Mutations in a nanobody modelled against a Bacteroidota transposase

Target sequence, which may be one domain of the transposase: MSLQKQGISLNKLRRYQLILELYHRHKTEDIADAVVLRKYIYPVYPISRTTLWTILTTPVNKELRELETQINQQQQLFS

Starting nanobody (VHH) sequence: EVQLVESGGGQVETGGSLRLSCQASGSISDLDYIAWFRQRPGKEREFVATILTGIDLLTYGSSVKGRFTISRDNAKSTVYLQMNSLKPEDTAVYYCYAAQGIRYSWGQGTQVTVSS

The site is mostly helical, with one stretch running from Arg14 to Arg25 and another from Trp53 to Glu68 that includes a loop at Thr58 and Pro59. Residues are numbered sequentially along each chain, without an antibody numbering scheme. All structures and binding outcomes here are computed, and none is measured.

In the starting model, CDR1 reaches from the target's Leu20, Glu21 and His24 to Val60, Asn61, Lys62 and Arg65. CDR2 meets Gln17, Glu21 and Asn61, CDR3 meets His24, Trp53 and Leu56, and framework Phe37 and Phe47 rest against the target's Arg25. Each mutant is compared with the parent sequence, meaning the best design up to that point. All mutations are in the nanobody.

The combination D30S, I34V and Q100R reduces predicted binding. In CDR1, the parent's Asp30 lies against the target's Lys62 and forms a salt bridge with Arg65, which serine cannot do. Ile34 in CDR1 and Gln100 in CDR3 have no consistent contact with the target. The mutant cannot be placed reliably, and the loss cannot be assigned to any one mutation.

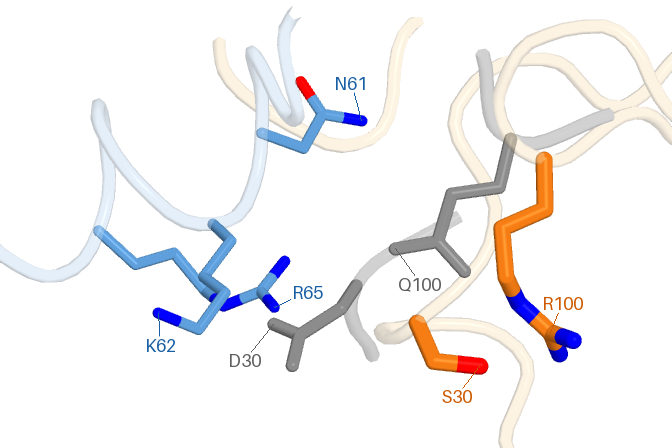
D30S and Q100R with target Asn61, Lys62 and Arg65, showing old side chains in gray, new ones in orange and target residues in blue. The close-ups each come from a single predicted structure, whose polar contacts are dashed; the text goes by what most predictions agree on, which may be fewer bonds.

D30K alone gives a large predicted loss, and the complex has no dependable model. The mutation replaces an acid with a base beside the target's Lys62 and Arg65, so repulsion among positive charges is a likely cause.

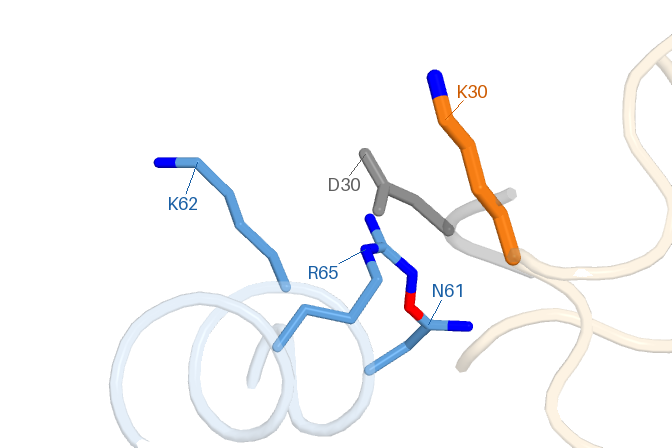
D30K with target Asn61, Lys62 and Arg65.

With Y97F in CDR3, predicted binding is essentially unchanged. Tyr97 both lies against the target's His24 and hydrogen-bonds to it, whereas phenylalanine keeps only the ring contact. The hydroxyl appears dispensable, and the parent sequence is retained.

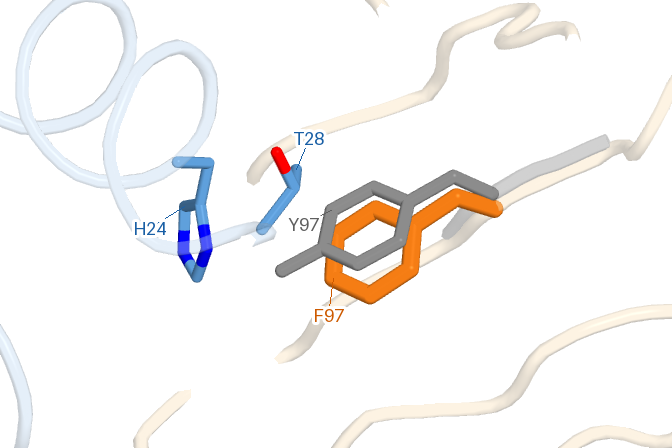
Y97F with target His24 and Thr28.

A mutant carrying G54E, Y97G and G101F is predicted to bind much worse. In the parent, Gly54 of CDR2 grazes the target's Glu68, and Gly101 of CDR3 grazes His24 and Leu56. The mutations put an acid near Glu68, remove the ring beside His24 and add bulk to CDR3. Any of these could matter, and the mutant's placement is too uncertain to tell.

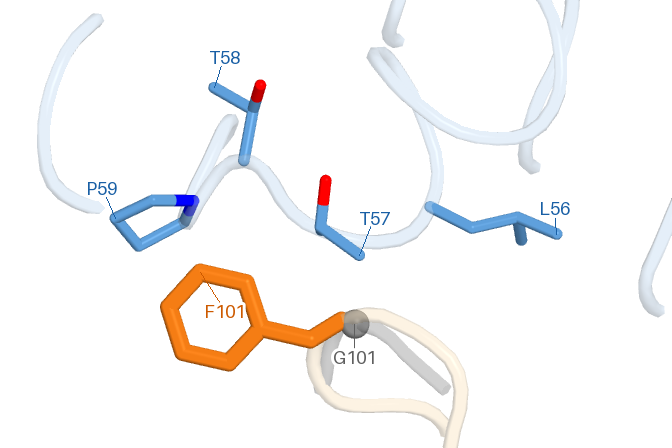
G101F, overlaid on the parent's pose, with target Leu56, Thr57, Thr58 and Pro59.

I55L in CDR2 leaves predicted binding about the same. Ile55 only brushes the target's Arg14 and Gln17, and leucine sits more fully against both, without enough benefit to be kept.

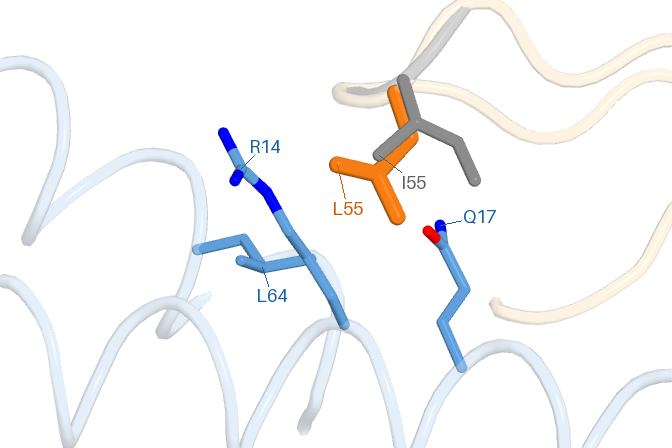
I55L with target Arg14, Gln17 and Leu64.

Predicted binding is also unchanged by I55V. The shorter valine has no lasting contact with the target. Since neither more nor less contact matters, position 55 seems to contribute little, and isoleucine stays.

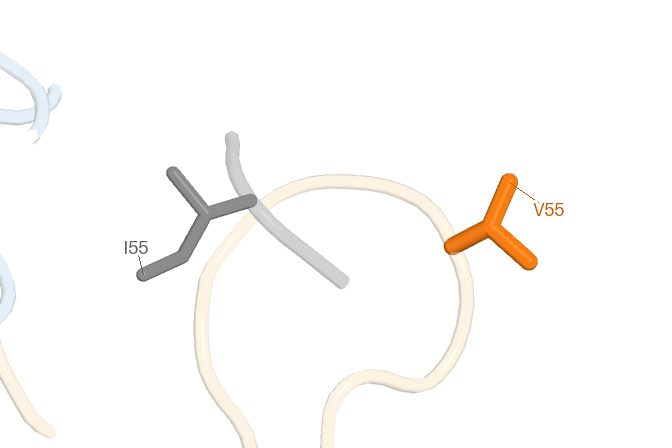
I55V, with the parent nanobody overlaid on the mutant's pose and no target residue near enough to draw.

T50G in CDR2 brings a predicted loss. Thr50 makes only marginal contact with the target's Glu21, yet the glycine mutant has no reliable placement. So light a contact hardly explains the result; threonine may instead help hold the nanobody's own binding surface in shape.

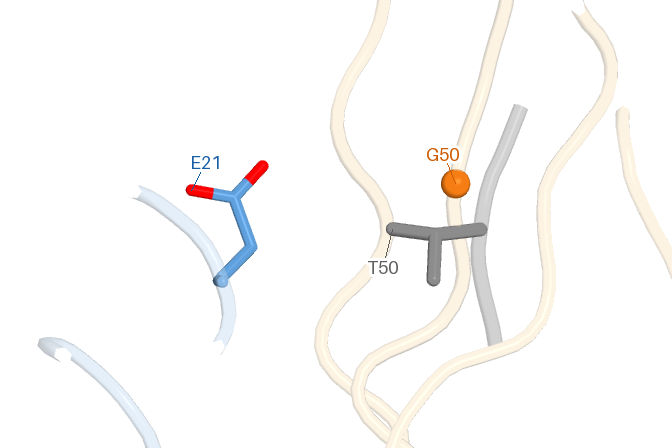
T50G with target Glu21.

Together, D30S, L31I and T53S make no appreciable difference to predicted binding and are not adopted. Ser30 gives up the salt bridge and the Lys62 contact, and only skims the target's Arg65. Ile31 preserves the backbone hydrogen bond to Asn61. In CDR2, Ser53 keeps its backbone bond to Gln17 but lacks threonine's bond to Asn61, while the nanobody's Asp32 loses contact with Leu20. The salt bridge is thus dispensable in this setting, which suggests that D30S alone does not explain the earlier loss with I34V and Q100R.

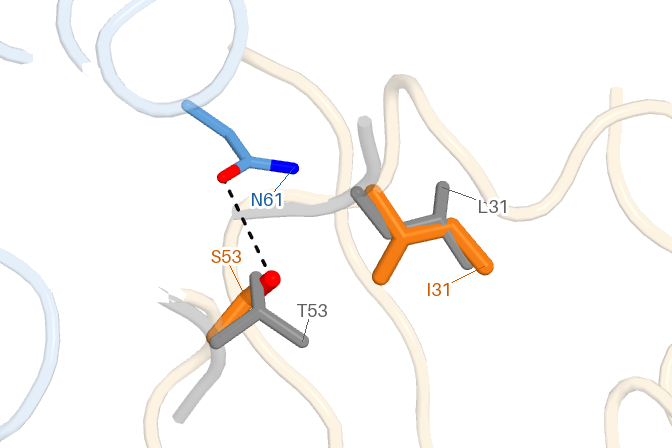
T53S and L31I with target Asn61.

Y33E in CDR1 sharply reduces predicted binding, leaving no trustworthy model of the complex. Tyr33 lies against the target's Glu21 and His24. Glutamate removes that broad aromatic surface and brings a negative charge near Glu21, and both changes are plausibly harmful.

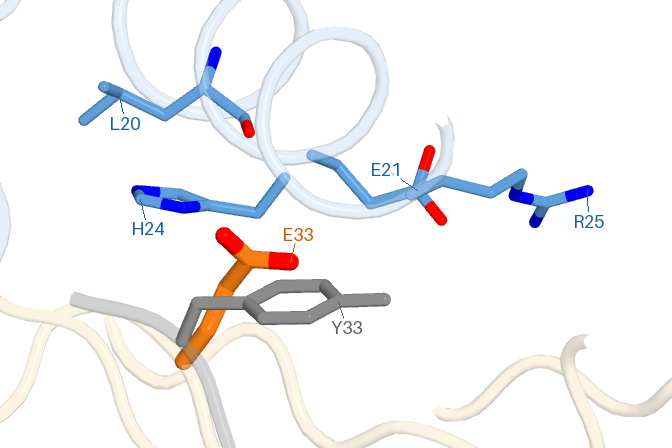
Y33E, overlaid on the parent's pose, with target Leu20, Glu21, His24 and Arg25.

G54L is neutral for predicted binding. Where glycine grazed the target's Glu68, leucine settles against Leu64 and Arg65. However, the nanobody's Asp30 loses its Lys62 contact and Thr53 loses its backbone bond to Gln17. These changes may cancel, and glycine is retained.

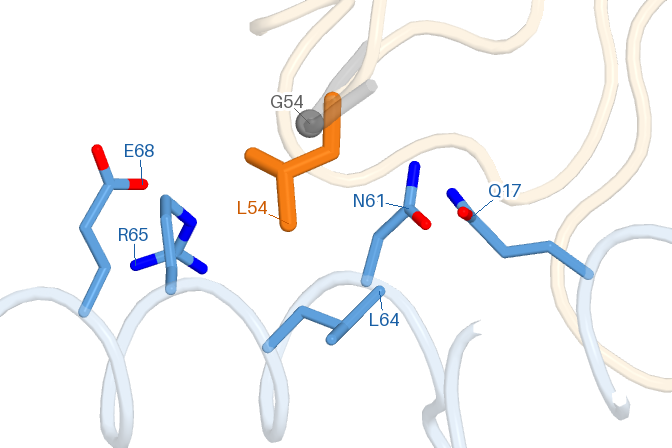
G54L with target Gln17, Asn61, Leu64, Arg65 and Glu68.

S29L in CDR1 improves predicted binding, and this mutant becomes the parent sequence. Serine and leucine both make only glancing contact with the target's Asn61 and Arg65, and the nanobody's Asp30 no longer lies against Lys62. The contacts do not account for the gain, although an effect on the shape of CDR1 is possible.

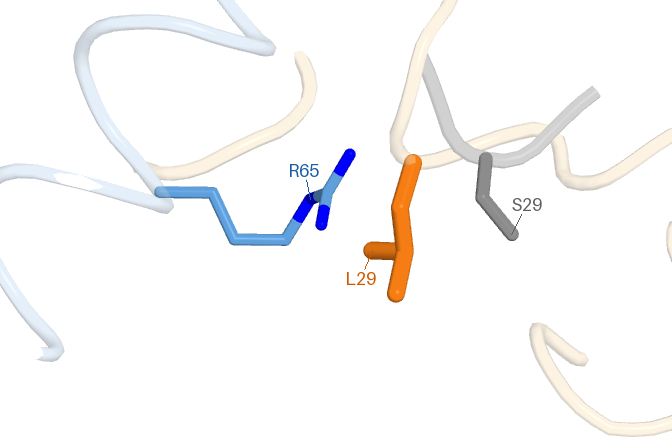
S29L with target Arg65.

Combining D30V, A99S and I102F causes a large predicted loss. Val30 cannot pair with the target's Arg65 and only brushes Asn61. In CDR3, Ser99 hydrogen-bonds to His24 in place of alanine's nonpolar contact. Phe102 still covers Trp53, Leu56 and Thr57, but lacks the bond between the backbones of Ile102 and Leu56. The mutations are not separated here, though keeping a hydrophobic residue on this patch is evidently not enough to preserve predicted binding.

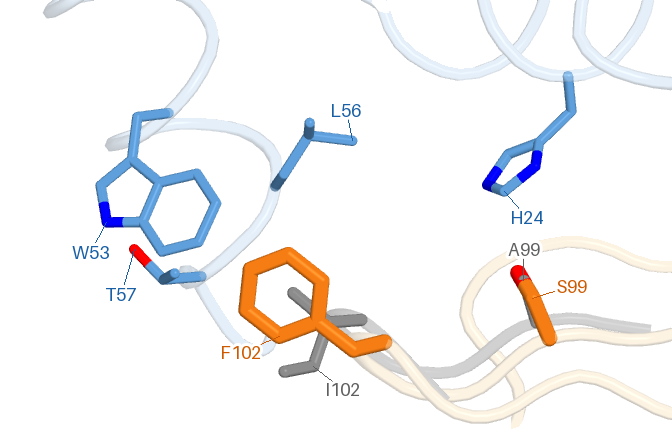
I102F and A99S with target His24, Trp53, Leu56 and Thr57.

G101L gives a predicted gain and is carried forward with S29L. In this parent, Gly101 just reaches the target's Leu56 and Thr58. Leucine lies across Thr57, Thr58 and Pro59, where the proline ring and threonine methyl groups offer nonpolar surface, and the nanobody's Leu52 gains contact with Gln17. The added packing apparently outweighs the loss of hydrogen bonds from Asp32 to the Asn61 backbone and from Ile102 to the Leu56 backbone. Position 101 therefore has room for a side chain, although phenylalanine was never examined alone.

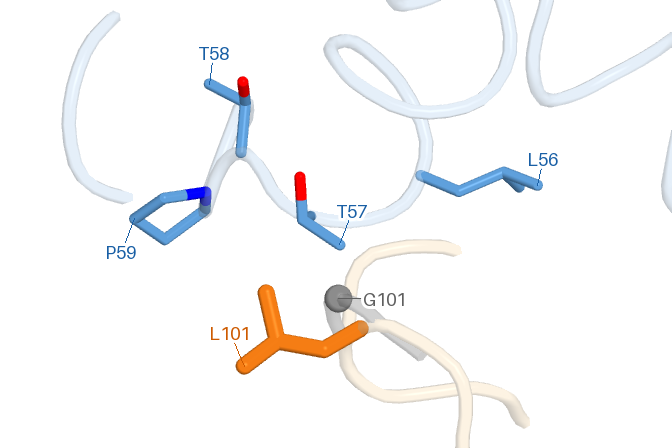
G101L with target Leu56, Thr57, Thr58 and Pro59.

The D32H mutant, altered in CDR1, is predicted to bind far worse. Asp32 hydrogen-bonds to the backbone of the target's Val60, whereas histidine lies against Leu20 without that bond. The nanobody's Leu29 gains a backbone bond to Asn61, but Phe37 and Trp106 lose contact with the target's Thr28. The ring may be too bulky to reach the backbone as aspartate does, shifting the nanobody on the site.

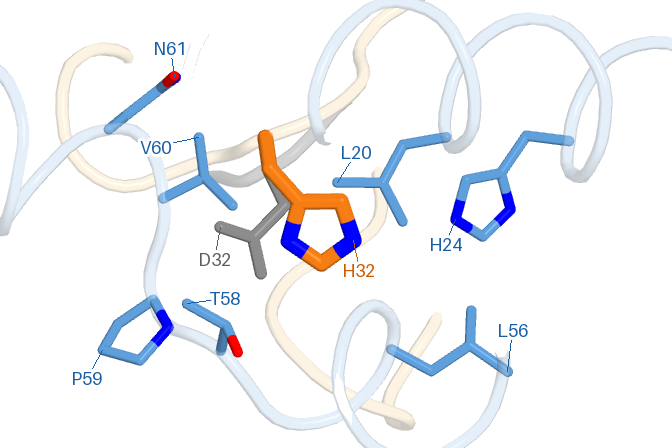
D32H with target Leu20, His24, Leu56 and Thr58 through Asn61.

For D30E, predicted binding stays level. Glutamate forms the same salt bridge with the target's Arg65 as aspartate, so the extra methylene seems easily accommodated. The parent sequence is kept.

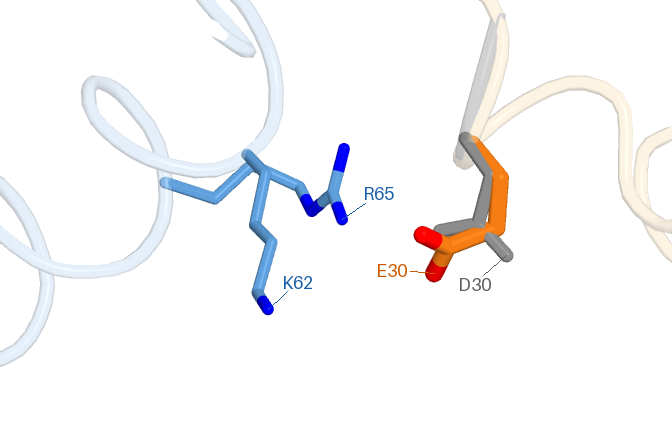
D30E with target Lys62 and Arg65.

T50I strongly reduces predicted binding, and the mutant cannot be positioned with confidence. Isoleucine is larger than threonine and has no hydroxyl to offer near the target's Glu21. Taken with T50G, this suggests a need for threonine's size or polarity that its faint target contact does not reveal.

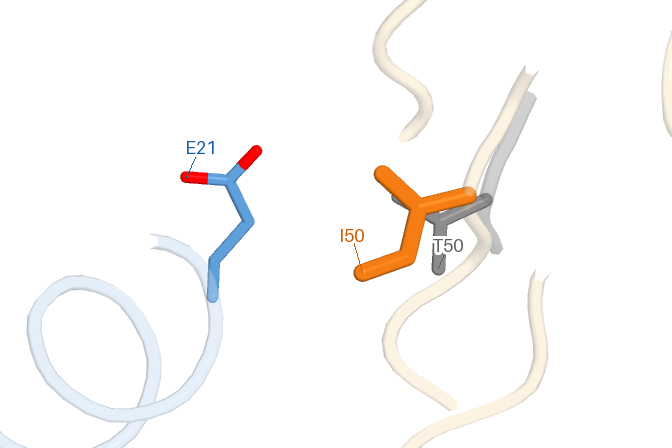
T50I with target Glu21.

A predicted loss follows L31P in CDR1. Proline keeps the backbone hydrogen bond to the target's Asn61, and the nanobody's Asp32 regains its bond to the Asn61 backbone. However, Leu29 loses a backbone bond to Arg65 that it has in the current parent, and Ile102 loses contact with Leu56. As isoleucine was tolerated in an earlier combination, proline's constraint on the loop backbone may be responsible.

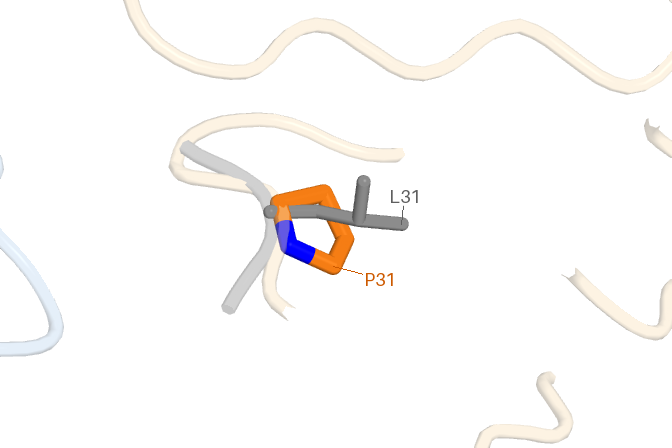
L31P, with no target residue near enough to draw.

With L31V, D32N and Y97D together, predicted binding is greatly reduced, and no reliable arrangement emerges. The parent uses these positions to bond with the target's Asn61, the Val60 backbone and His24, respectively. Replacing the ring beside His24 with a small acid is a plausible cause, since the mutant containing Y97G also fared badly, but neither mutant isolates that position.

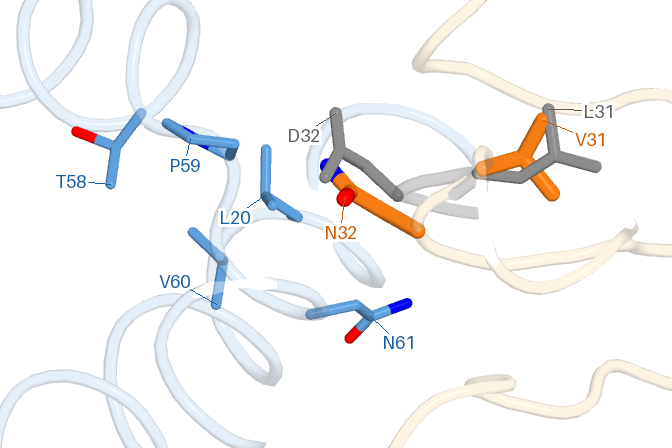
D32N and L31V, overlaid on the parent's pose, with target Leu20 and Thr58 through Asn61.

The mutant with D30E, D32N and Y97F is predicted to bind better, and all three mutations are kept. Glu30 maintains the salt bridge to the target's Arg65, and Phe97 keeps the ring against His24 without the hydrogen bond. Where Asp32 bonded to the Val60 backbone, Asn32 bonds to the backbones of Thr58, Val60 and Asn61 and nestles against Leu20, Pro59 and Val60. An amide can donate as well as accept hydrogen bonds, which suits an exposed stretch of backbone. Elsewhere, the nanobody's Gly54 gains a backbone bond to Gln17, Ile55 meets Leu18 and Tyr104 meets His24, while Trp106 leaves Thr28. D30E and Y97F were each neutral in earlier parents, which points toward D32N, but it was never tested alone and the gain belongs to the combination.

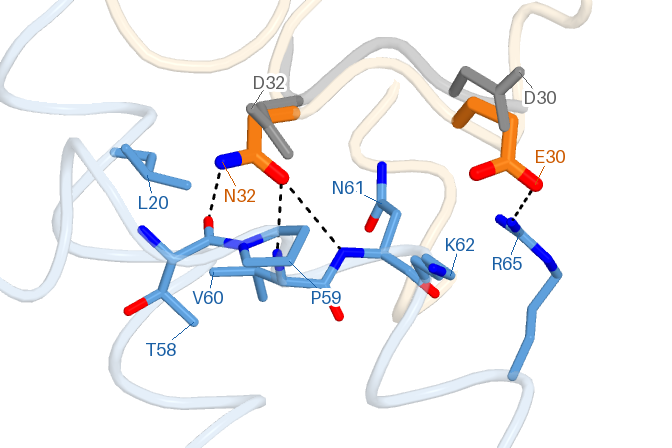
D32N and D30E with target Leu20, Thr58 through Lys62, and Arg65.

This mutant is the best design overall. It carries S29L, D30E, D32N, Y97F and G101L, has a confidently modelled interface, and is predicted to bind far better than the starting nanobody.

Final sequence: EVQLVESGGGQVETGGSLRLSCQASGSILELNYIAWFRQRPGKEREFVATILTGIDLLTYGSSVKGRFTISRDNAKSTVYLQMNSLKPEDTAVYYCFAAQLIRYSWGQGTQVTVSS

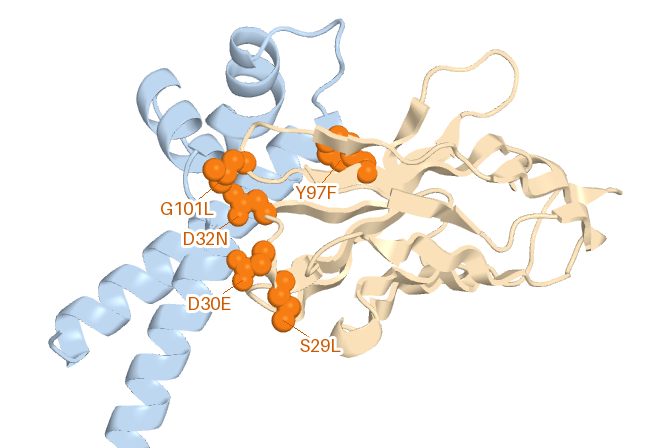
The final complex, with the target in pale blue, the nanobody in pale orange and side chains that differ from the start as orange spheres.

For this target, the predictions favor a compact polar side chain at nanobody position 32 that can bond to the target backbone from Thr58 to Asn61, with asparagine in the best design. They favor leucine at 101 against the target's Thr57 to Pro59, and leucine at 29 near Arg65, though the reason for the latter is unclear. Aromatic rings at 33 and 97 flank the target's His24, and the ring at 97 needs no hydroxyl. Ile102 covers the target's Trp53 and Leu56 in the best design, and threonine is preferred at 50. Either acid suits position 30 beside Arg65, although serine is tolerated in one combination, while 55 accepts isoleucine, leucine or valine.

The predictions disfavor lysine at 30, proline at 31, histidine at 32, glutamate at 33, and glycine or isoleucine at 50. Removing the ring at 97 and introducing phenylalanine at 102 also warrant caution, although both were seen only alongside other mutations.